Engineer: The target is the nicotinamide-nucleotide amidohydrolase PncC from Shigella flexneri: MTDSELMQLSEQVGQALKARGATVTTAESCTGGWVAKVITDIAGSSAWFERGFVTYSNEAKAQMIGVREETLAQHGAVSEPVVVEMAIGALKAARADYAVSISGIAGPDGGSEEKPVGTVWFAFATARGEGITWRECFSGDRDAVRRQATAYALQTLWQQFLQNT

The starting design is a 68-residue minibinder: FRHRPDAENERMYEEMKALFEEYRGDFTDEEKEDVERLLAFVREATPRFAAIIKRSFEEDLAERLRRR

Here is the predicted structure of the unmutated complex.
């Protein structure tokens, strides 16, 4: 997805949030703040995006948004239980209506057979208790993995929570 | 529309809460706050989300008890 396409998607997401009077927050690891950047590219986005969290280390995940240290120890940062706790923690800390969390292996190093480079876990949670998780394995270099993860986060938020109703 | 509690979610909530209350002394004040947040979410979450949270909590507790 190109930068122009990301901006169009971000505007679409922002218009839907604004129409609902709703806010979104982010808990980003491997994307490094790229989701928040794309959200804030839209003029007036402070109306639906007040804050995001860049939890680039396990310590940051625990200290900033309350991911439990035992969850990190048992499952690793790139895992379903961790992204679930990241999303819930961000939702609570931001007092938002929607949260998206992203944790993954952008590369070029850090992969394993079970979690190869390009593996990214996502969680999406709402203040009403709705939630989903997804796991993807993106191709390409570090920039391509991070770009695809950014696009996937916004597209999934749109498709699963904002496009209908 | 507010999601109404599922009977399975309510059971998972009560089971998790009972374990947490029984072993509260094995958690720091900060850890208790984190668990309380997850526990509140379990009650209203989808069953899949609730199950992930509850299982992760049970694994945490089992590890703490092994370390005693």
């Amino acid at each position: 997805m190109t930068d122009s396409e990301l901006m169009q998607l971000s505007e679409q997401v922002g218009q839907a949030l604004k129409a609902r009077g709703a806010t979104v927050t982010t808990a980003e690891s491997c994307t490094g703040g790229w989701v928040a950047k794309v959200i804030t590219d839209i003029a007036g986005s402070s109306a639906w995006f007040e804050r995001g969290f860049v939890t680039y280390s396990n310590e940051a995940k625990a200290q900033m948004i309350g991911v439990r240290e035992e969850t990190l120890a048992q499952h690793g940062a790139v895992s379903e239980p961790v992204v679930v706790e990241m999303a819930i923690g961000a939702l609570k800390a931001a007092r938002a209506d929607y949260a998206v969390s992203i944790s993954g292996i952008a590369g070029p190093d850090g992969g394993s057979e079970e979690k190869p480079v390009g593996t990214v876990w996502f969680a999406f949670a709402t203040a009403r208790g709705e939630g989903i998780t997804w796991r993807e394995c993106f191709s390409g270099d570090r920039d391509a993995v991070r770009r695809q993860a950014t696009a996937y986060a916004l597209q999934t938020l749109w498709q699963q929570f904002l496009q209908n109703t | 529309f507010r999601h109404r509690p599922d009977a399975e979610n309510e059971r998972m909530y009560e089971e998790m809460k009972a374990l947490f209350e029984e072993y509260r002394g094995d958690f720091t004040d900060e850890e208790k706050e984190d668990v309380e947040r997850l526990l509140a979410f379990v009650r209203e979450a989808t069953p899949r989300f609730a199950a992930i949270i509850k299982r992760s909590f049970e694994e945490d507790l089992a590890e703490r008890l092994r370390r005693r």

Where does it sit?

Analyst: Its second and third helices cover target Val84 and Ile88, while the loop between them meets a target strand at Gly129. Charged target residues, including Arg68, Glu70, Glu80 and Lys92, surround this patch. All structures and binding outcomes here are computed, not measured.

Engineer: How does glutamate in place of binder Asp34 affect the bound state?

Analyst: It is predicted to be greatly destabilised. Asp34, in helix 2, rests against target Gly66 and Arg68. The longer glutamate yields no reliable pose, leaving the cause unclear.

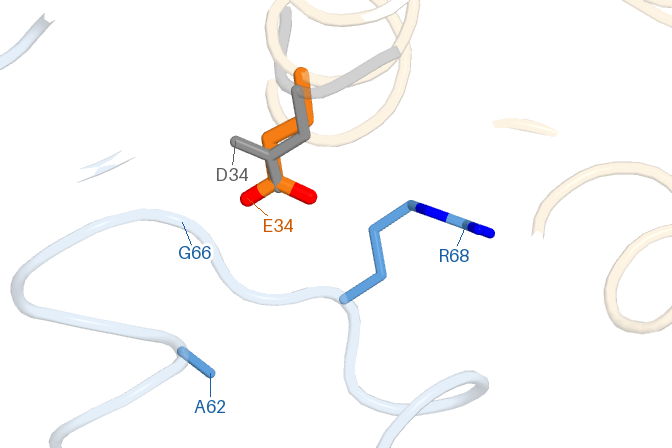
Glutamate in place of Asp34 near target Gly66 and Arg68, with the old side chain gray, the new orange and target residues blue. In every panel, a dashed line is a polar contact in that particular model; the text goes by what most predictions agree on, which may be fewer bonds.

Engineer: Do tyrosine in place of Phe41, serine in place of Thr46 and arginine in place of Glu63 make a stronger or weaker binder?

Analyst: A much stronger one, as modelled, and this becomes the parent sequence. Tyr41 keeps target Ile88 and Gly129, adds Ala125 and Glu130, and hydrogen-bonds to the Thr126 backbone. Residue 46 shifts its backbone pairing from target Gly129 to Gly131. Arg63 replaces a like-charge approach to target Glu70 with a salt bridge. No mutation can take individual credit.

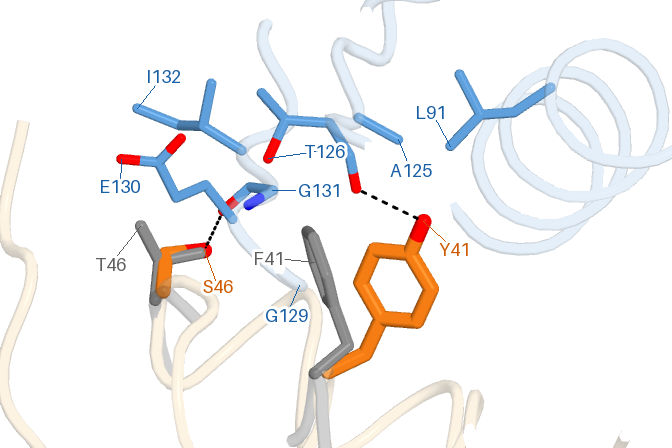
Tyrosine in place of Phe41 and serine in place of Thr46 near target Thr126, Gly129 and Gly131, with the old binder overlaid on the new pose.

Engineer: Would it bind better or worse with phenylalanine back in place of Tyr41?

Analyst: Better, by prediction, so phenylalanine is carried forward. The ring keeps the same packing without the bond to target Thr126. Perhaps that bond does not repay the cost of stripping water from the hydroxyl.

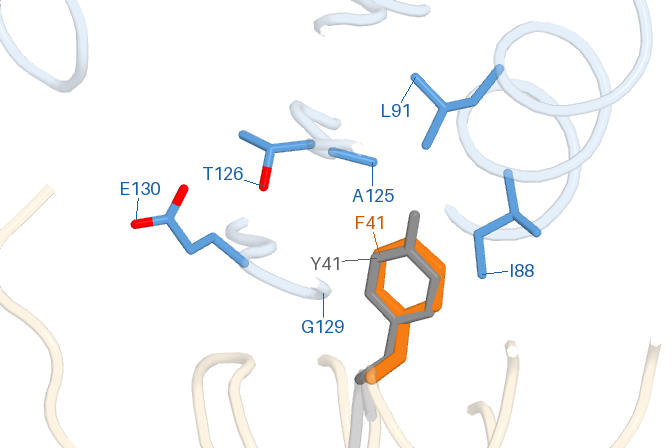
Phenylalanine in place of Tyr41 near target Ile88, Ala125 and Thr126.

Engineer: Does glutamate in place of Arg63 outperform the parent sequence?

Analyst: No, their predicted binding is alike, and Arg63 stays. The salt bridge to target Glu70 goes, but so does a like-charge approach to target Arg68. These effects may offset, or both be small.

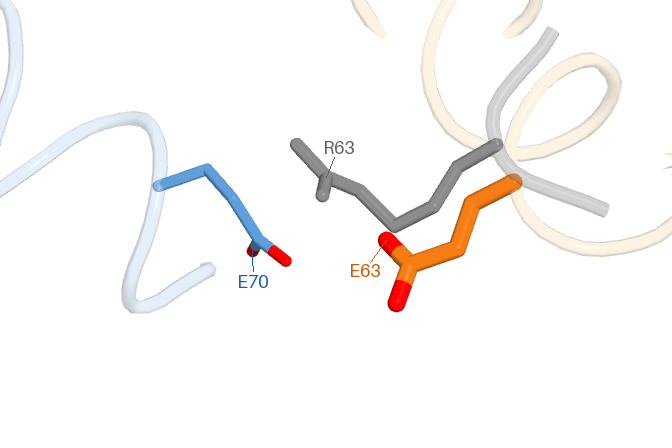
Glutamate in place of Arg63 near target Glu70.

Engineer: How would you characterise the impact of tryptophan in place of Leu38 with lysine in place of Arg63?

Analyst: Computed stability is essentially unaltered, so neither is kept. Leu38 lies against target Ile88, which the larger tryptophan only grazes. Lysine preserves the bridge to target Glu70.

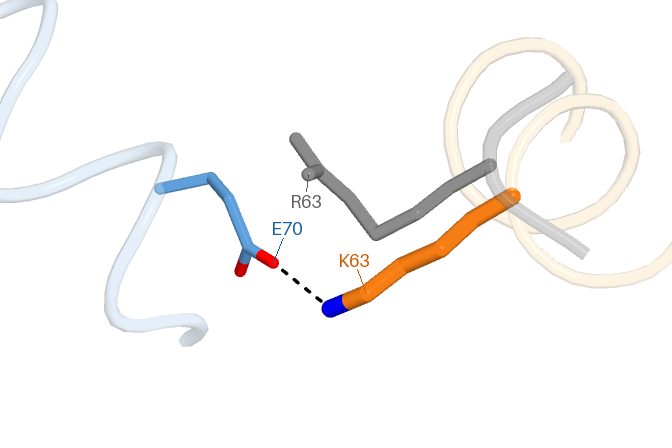
Lysine in place of Arg63 near target Glu70.

Engineer: Is the binder stronger or weaker with methionine in place of Arg37, isoleucine in place of Ser46 and leucine in place of Glu59?

Analyst: Neither; it should bind equivalently, and the parent sequence stands. Met37 trades charge repulsion for packing at target Lys92, and Ile46 adds contact with target Ile132. Leu59, however, gives up the salt bridge to target Arg68.

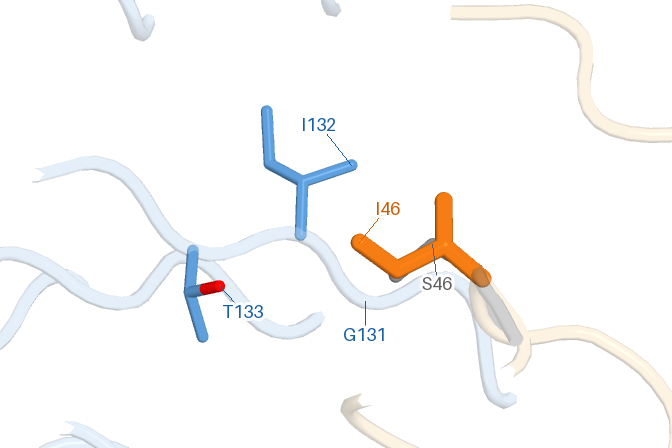
Isoleucine in place of Ser46 beside target Gly131 and Ile132.

Engineer: Would binding be better or worse with lysine in place of Asp34 and serine in place of Phe49?

Analyst: Far worse, the prediction says, with no dependable pose. Asp34 in the parent sequence pairs with target Lys92, and Phe49 covers target Val84, Ile88, Gly131 and Ile132. Charge reversal, loss of the hydrophobic ring, or both could be responsible.

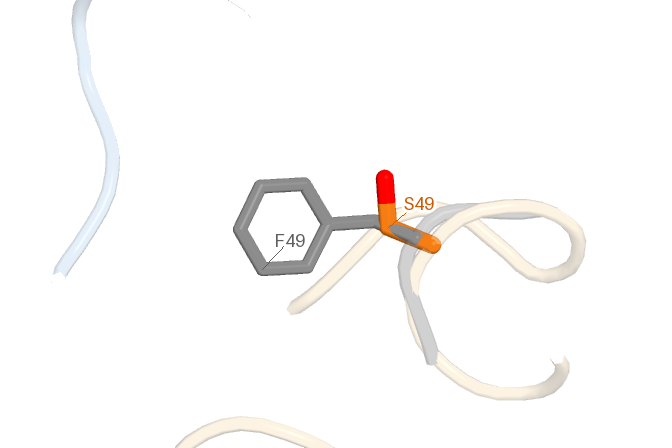
Serine in place of Phe49, with the old binder overlaid on the new pose.

Engineer: Does serine in place of Phe1 outperform the parent sequence?

Analyst: No, they are expected to perform alike, and Phe1 remains. It touches target Glu130, Gly131, Ile132 and Phe161 and bonds to the Gln160 backbone. Serine holds no lasting contact, suggesting these terminal interactions contribute little.

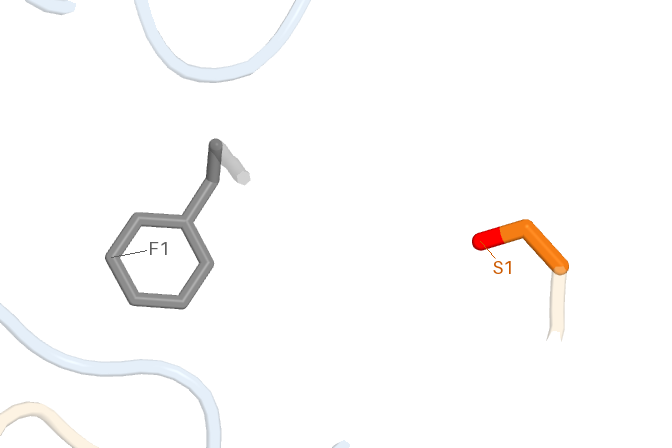
Serine in place of Phe1, with the old binder overlaid on the new pose.

Engineer: What do tyrosine in place of Phe1 and alanine in place of Arg63 do to the bound state?

Analyst: Its modelled stability hardly changes, and neither is adopted. Tyrosine retains similar aromatic packing, while alanine abandons target Glu70, again suggesting that bridge is dispensable.

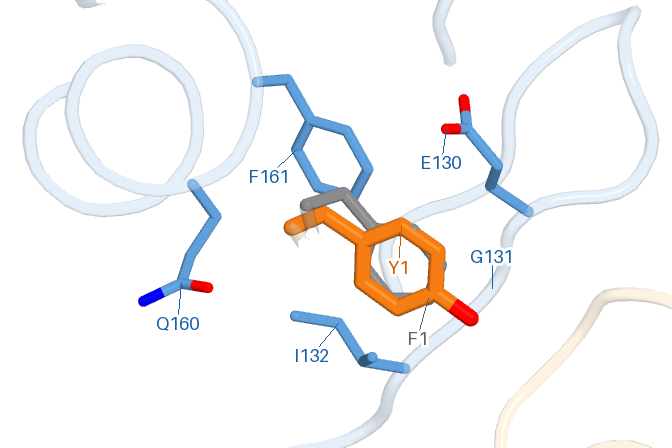
Tyrosine in place of Phe1 near target Ile132, Gln160 and Phe161.

Engineer: Which describes asparagine in place of Glu44 with glutamate in place of Arg63: stronger or weaker?

Analyst: Slightly stronger in the prediction, and both enter the parent sequence. Asn44 keeps contact with target Gly129 and adds a hydrogen bond to the Arg128 backbone, while Glu63 makes no stable contact. Since Glu63 alone is neutral, the gain probably comes from asparagine, whose amide can donate hydrogen bonds as glutamate cannot.

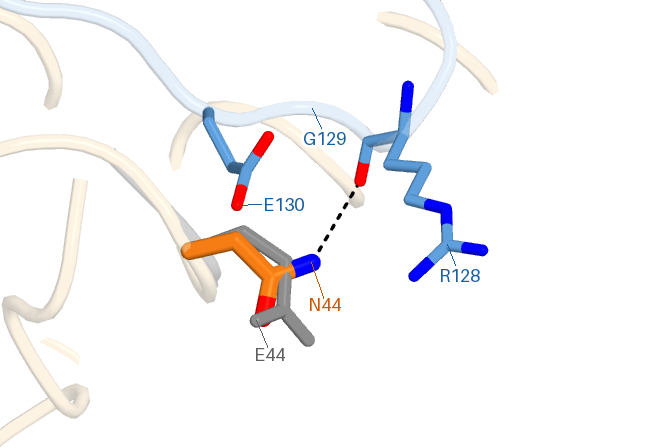
Asparagine in place of Glu44 beside target Arg128 and Gly129.

Engineer: Would it bind better or worse with glycine in place of Phe1?

Analyst: Neither, predicted binding is similar, so Phe1 stays. Glycine lets go of target Ile132, Gln160 and Phe161, though binder Arg2 picks up a hydrogen bond to that glutamine.

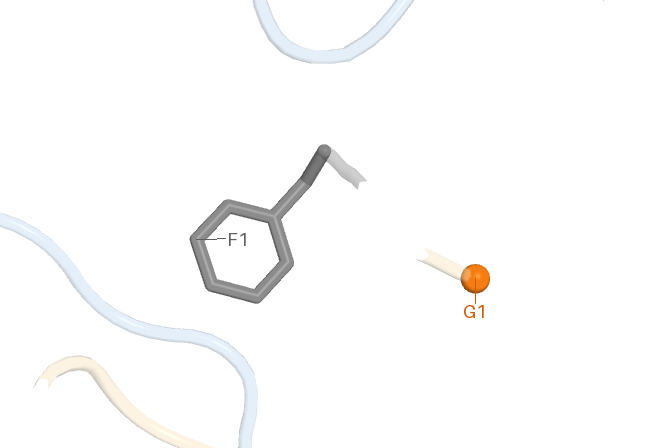
Glycine in place of Phe1, with the old binder overlaid on the new pose.

Engineer: Does a design with tyrosine in place of Ala40, serine in place of Arg48 and arginine in place of Ile52 outperform the parent sequence?

Analyst: No, it is predicted to underperform badly. Tyr40 packs more fully against target Arg128 and Gly129, but Ser48 reduces the salt bridge with target Glu80 to a hydrogen bond. Arg52 bonds to target His75, loses isoleucine's contact with Glu80 and brings charge beside nonpolar Pro81 and Val84. Binder Asn44 also loses its hydrogen bond. The causes cannot be separated.

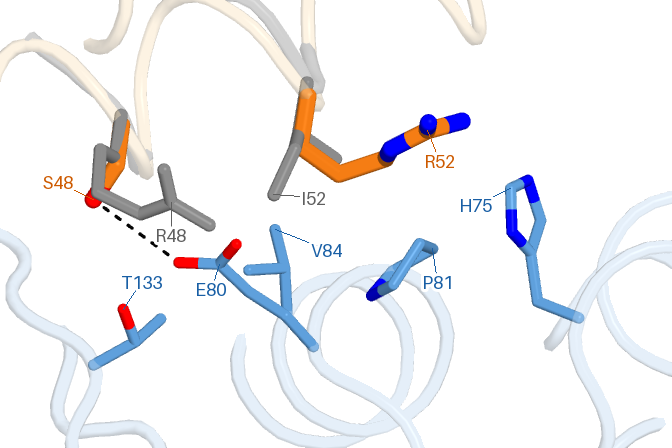
Arginine in place of Ile52 and serine in place of Arg48 near target His75, Glu80 and Val84.

Engineer: How does valine in place of Ile53 affect the bound state?

Analyst: It is slightly stabilised in the model, and valine joins the parent sequence. Isoleucine sits against target Val84 and Ile88, which the shorter valine merely brushes. The contacts do not explain the gain.

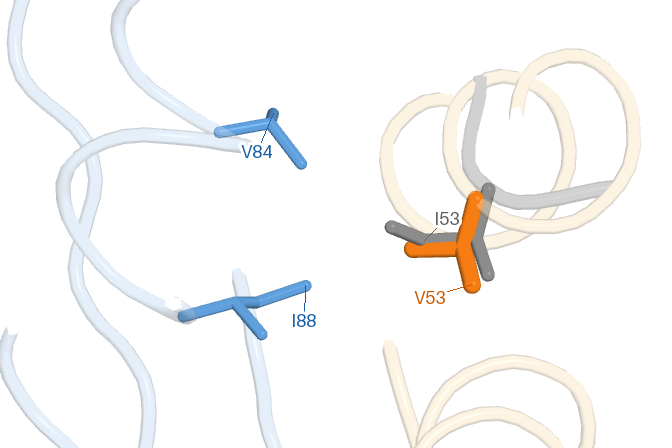
Valine in place of Ile53 near target Val84 and Ile88.

Engineer: Is binding stronger or weaker with leucine in place of Ile52 and alanine in place of Glu59?

Analyst: Computed binding is equivalent, so neither is retained. Leucine covers target Glu80, Pro81 and Val84 as isoleucine does. Ala59 exchanges the salt bridge to target Arg68 for a hydrogen bond through its own backbone.

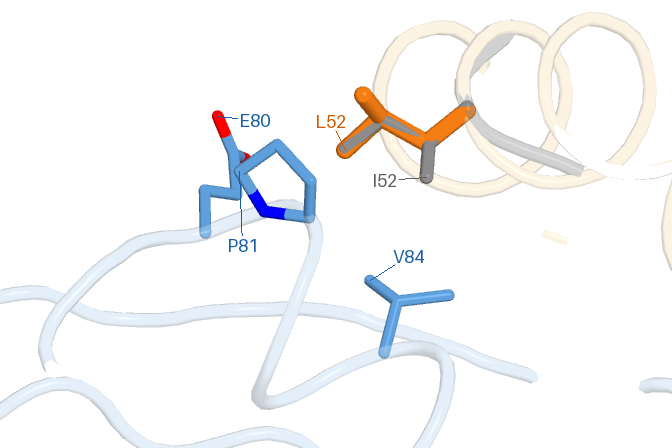
Leucine in place of Ile52 near target Glu80, Pro81 and Val84.

Engineer: Would it bind better or worse with glycine in place of both Phe1 and Ala45, and leucine in place of Phe41?

Analyst: Slightly worse, as predicted. Leu41 loses the ring's contacts with target Ala125 and Glu130, and flexible Gly45 loses the backbone bond to target Gly129. Either could matter, since Gly1 alone is neutral in an earlier design.

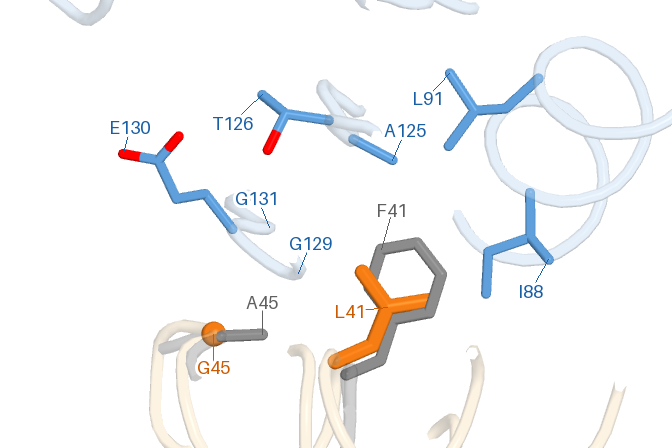
Leucine in place of Phe41 and glycine in place of Ala45 near target Ile88, Ala125 and Gly129.

Engineer: Do methionine in place of Arg37, threonine in place of Ser46 and leucine in place of Glu59 outperform the parent sequence?

Analyst: No, modelled binding is alike, and none is kept. Thr46 retains the backbone pairing with target Gly131 and adds contact with Ile132. Met37 again meets target Lys92, while Leu59 forfeits the bridge to target Arg68.

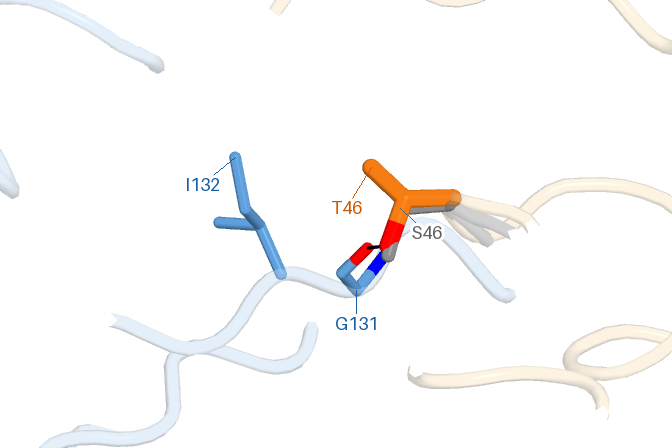
Threonine in place of Ser46 beside target Gly131 and Ile132.

Engineer: How does the bound state respond to methionine in place of Phe1 and glutamate in place of both Asp34 and Ser56?

Analyst: Its predicted stability is about the same, and the parent sequence stands. Met1 still touches target Ile132 and Phe161, while Glu56 swaps a hydrogen bond with target Glu85 for a like-charge contact. Glu34 keeps the bridge to target Lys92, so its harm in the starting design appears to depend on context.

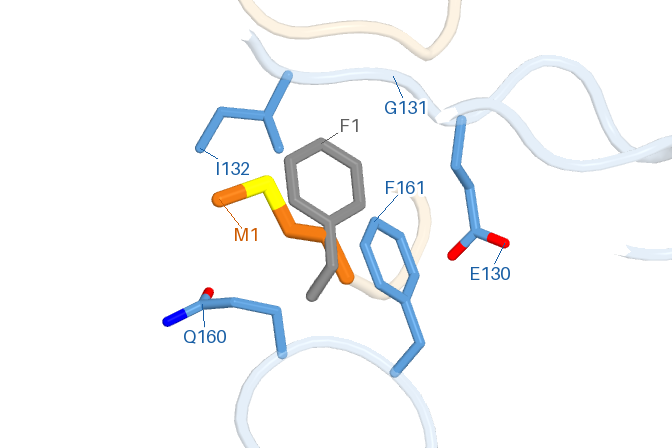
Methionine in place of Phe1 near target Ile132, Gln160 and Phe161.

Engineer: Which design comes out best?

Analyst: The one carrying Asn44, Ser46 and Val53, predicted to bind far better than the start: FRHRPDAENERMYEEMKALFEEYRGDFTDEEKEDVERLLAFVRNASPRFAAIVKRSFEEDLAERLRRR

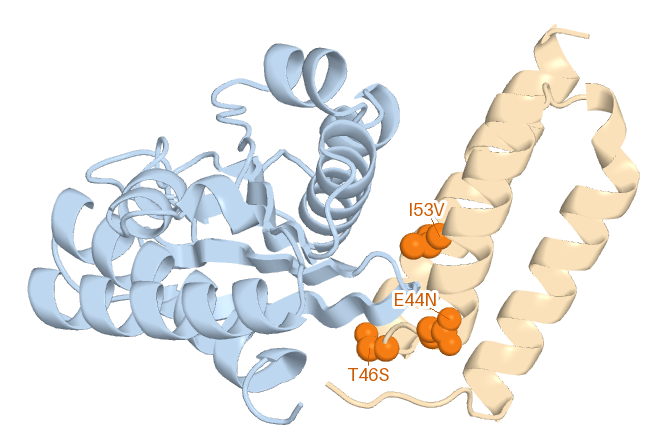
The final complex, with the target pale blue, the binder pale orange and side chains that differ from the start as orange spheres.

Engineer: What does this target want from a binder?

Analyst: The predictions favor hydrophobic cover over target Val84, Ile88 and the neighbouring strands, using phenylalanine at binder positions 41 and 49 and isoleucine or leucine at 52. The smaller valine has a slight edge at 53. They also favor backbone pairing from binder Ala45 and Ser46 to target Gly129 and Gly131, with an amide at 44 reaching the target Arg128 backbone. At the rim, binder Asp34 and Arg48 complement target Lys92 and Glu80, although the evidence for these bridges, as for Phe49, comes from combined mutations.

Binder positions 1, 37, 59 and 63 appear tolerant. The predictions argue against tyrosine at 41, and against combinations that shrink 41 and 45, reverse the charge at 34 while removing the ring at 49, or enlarge 40 while moving the positive charge from 48 to 52.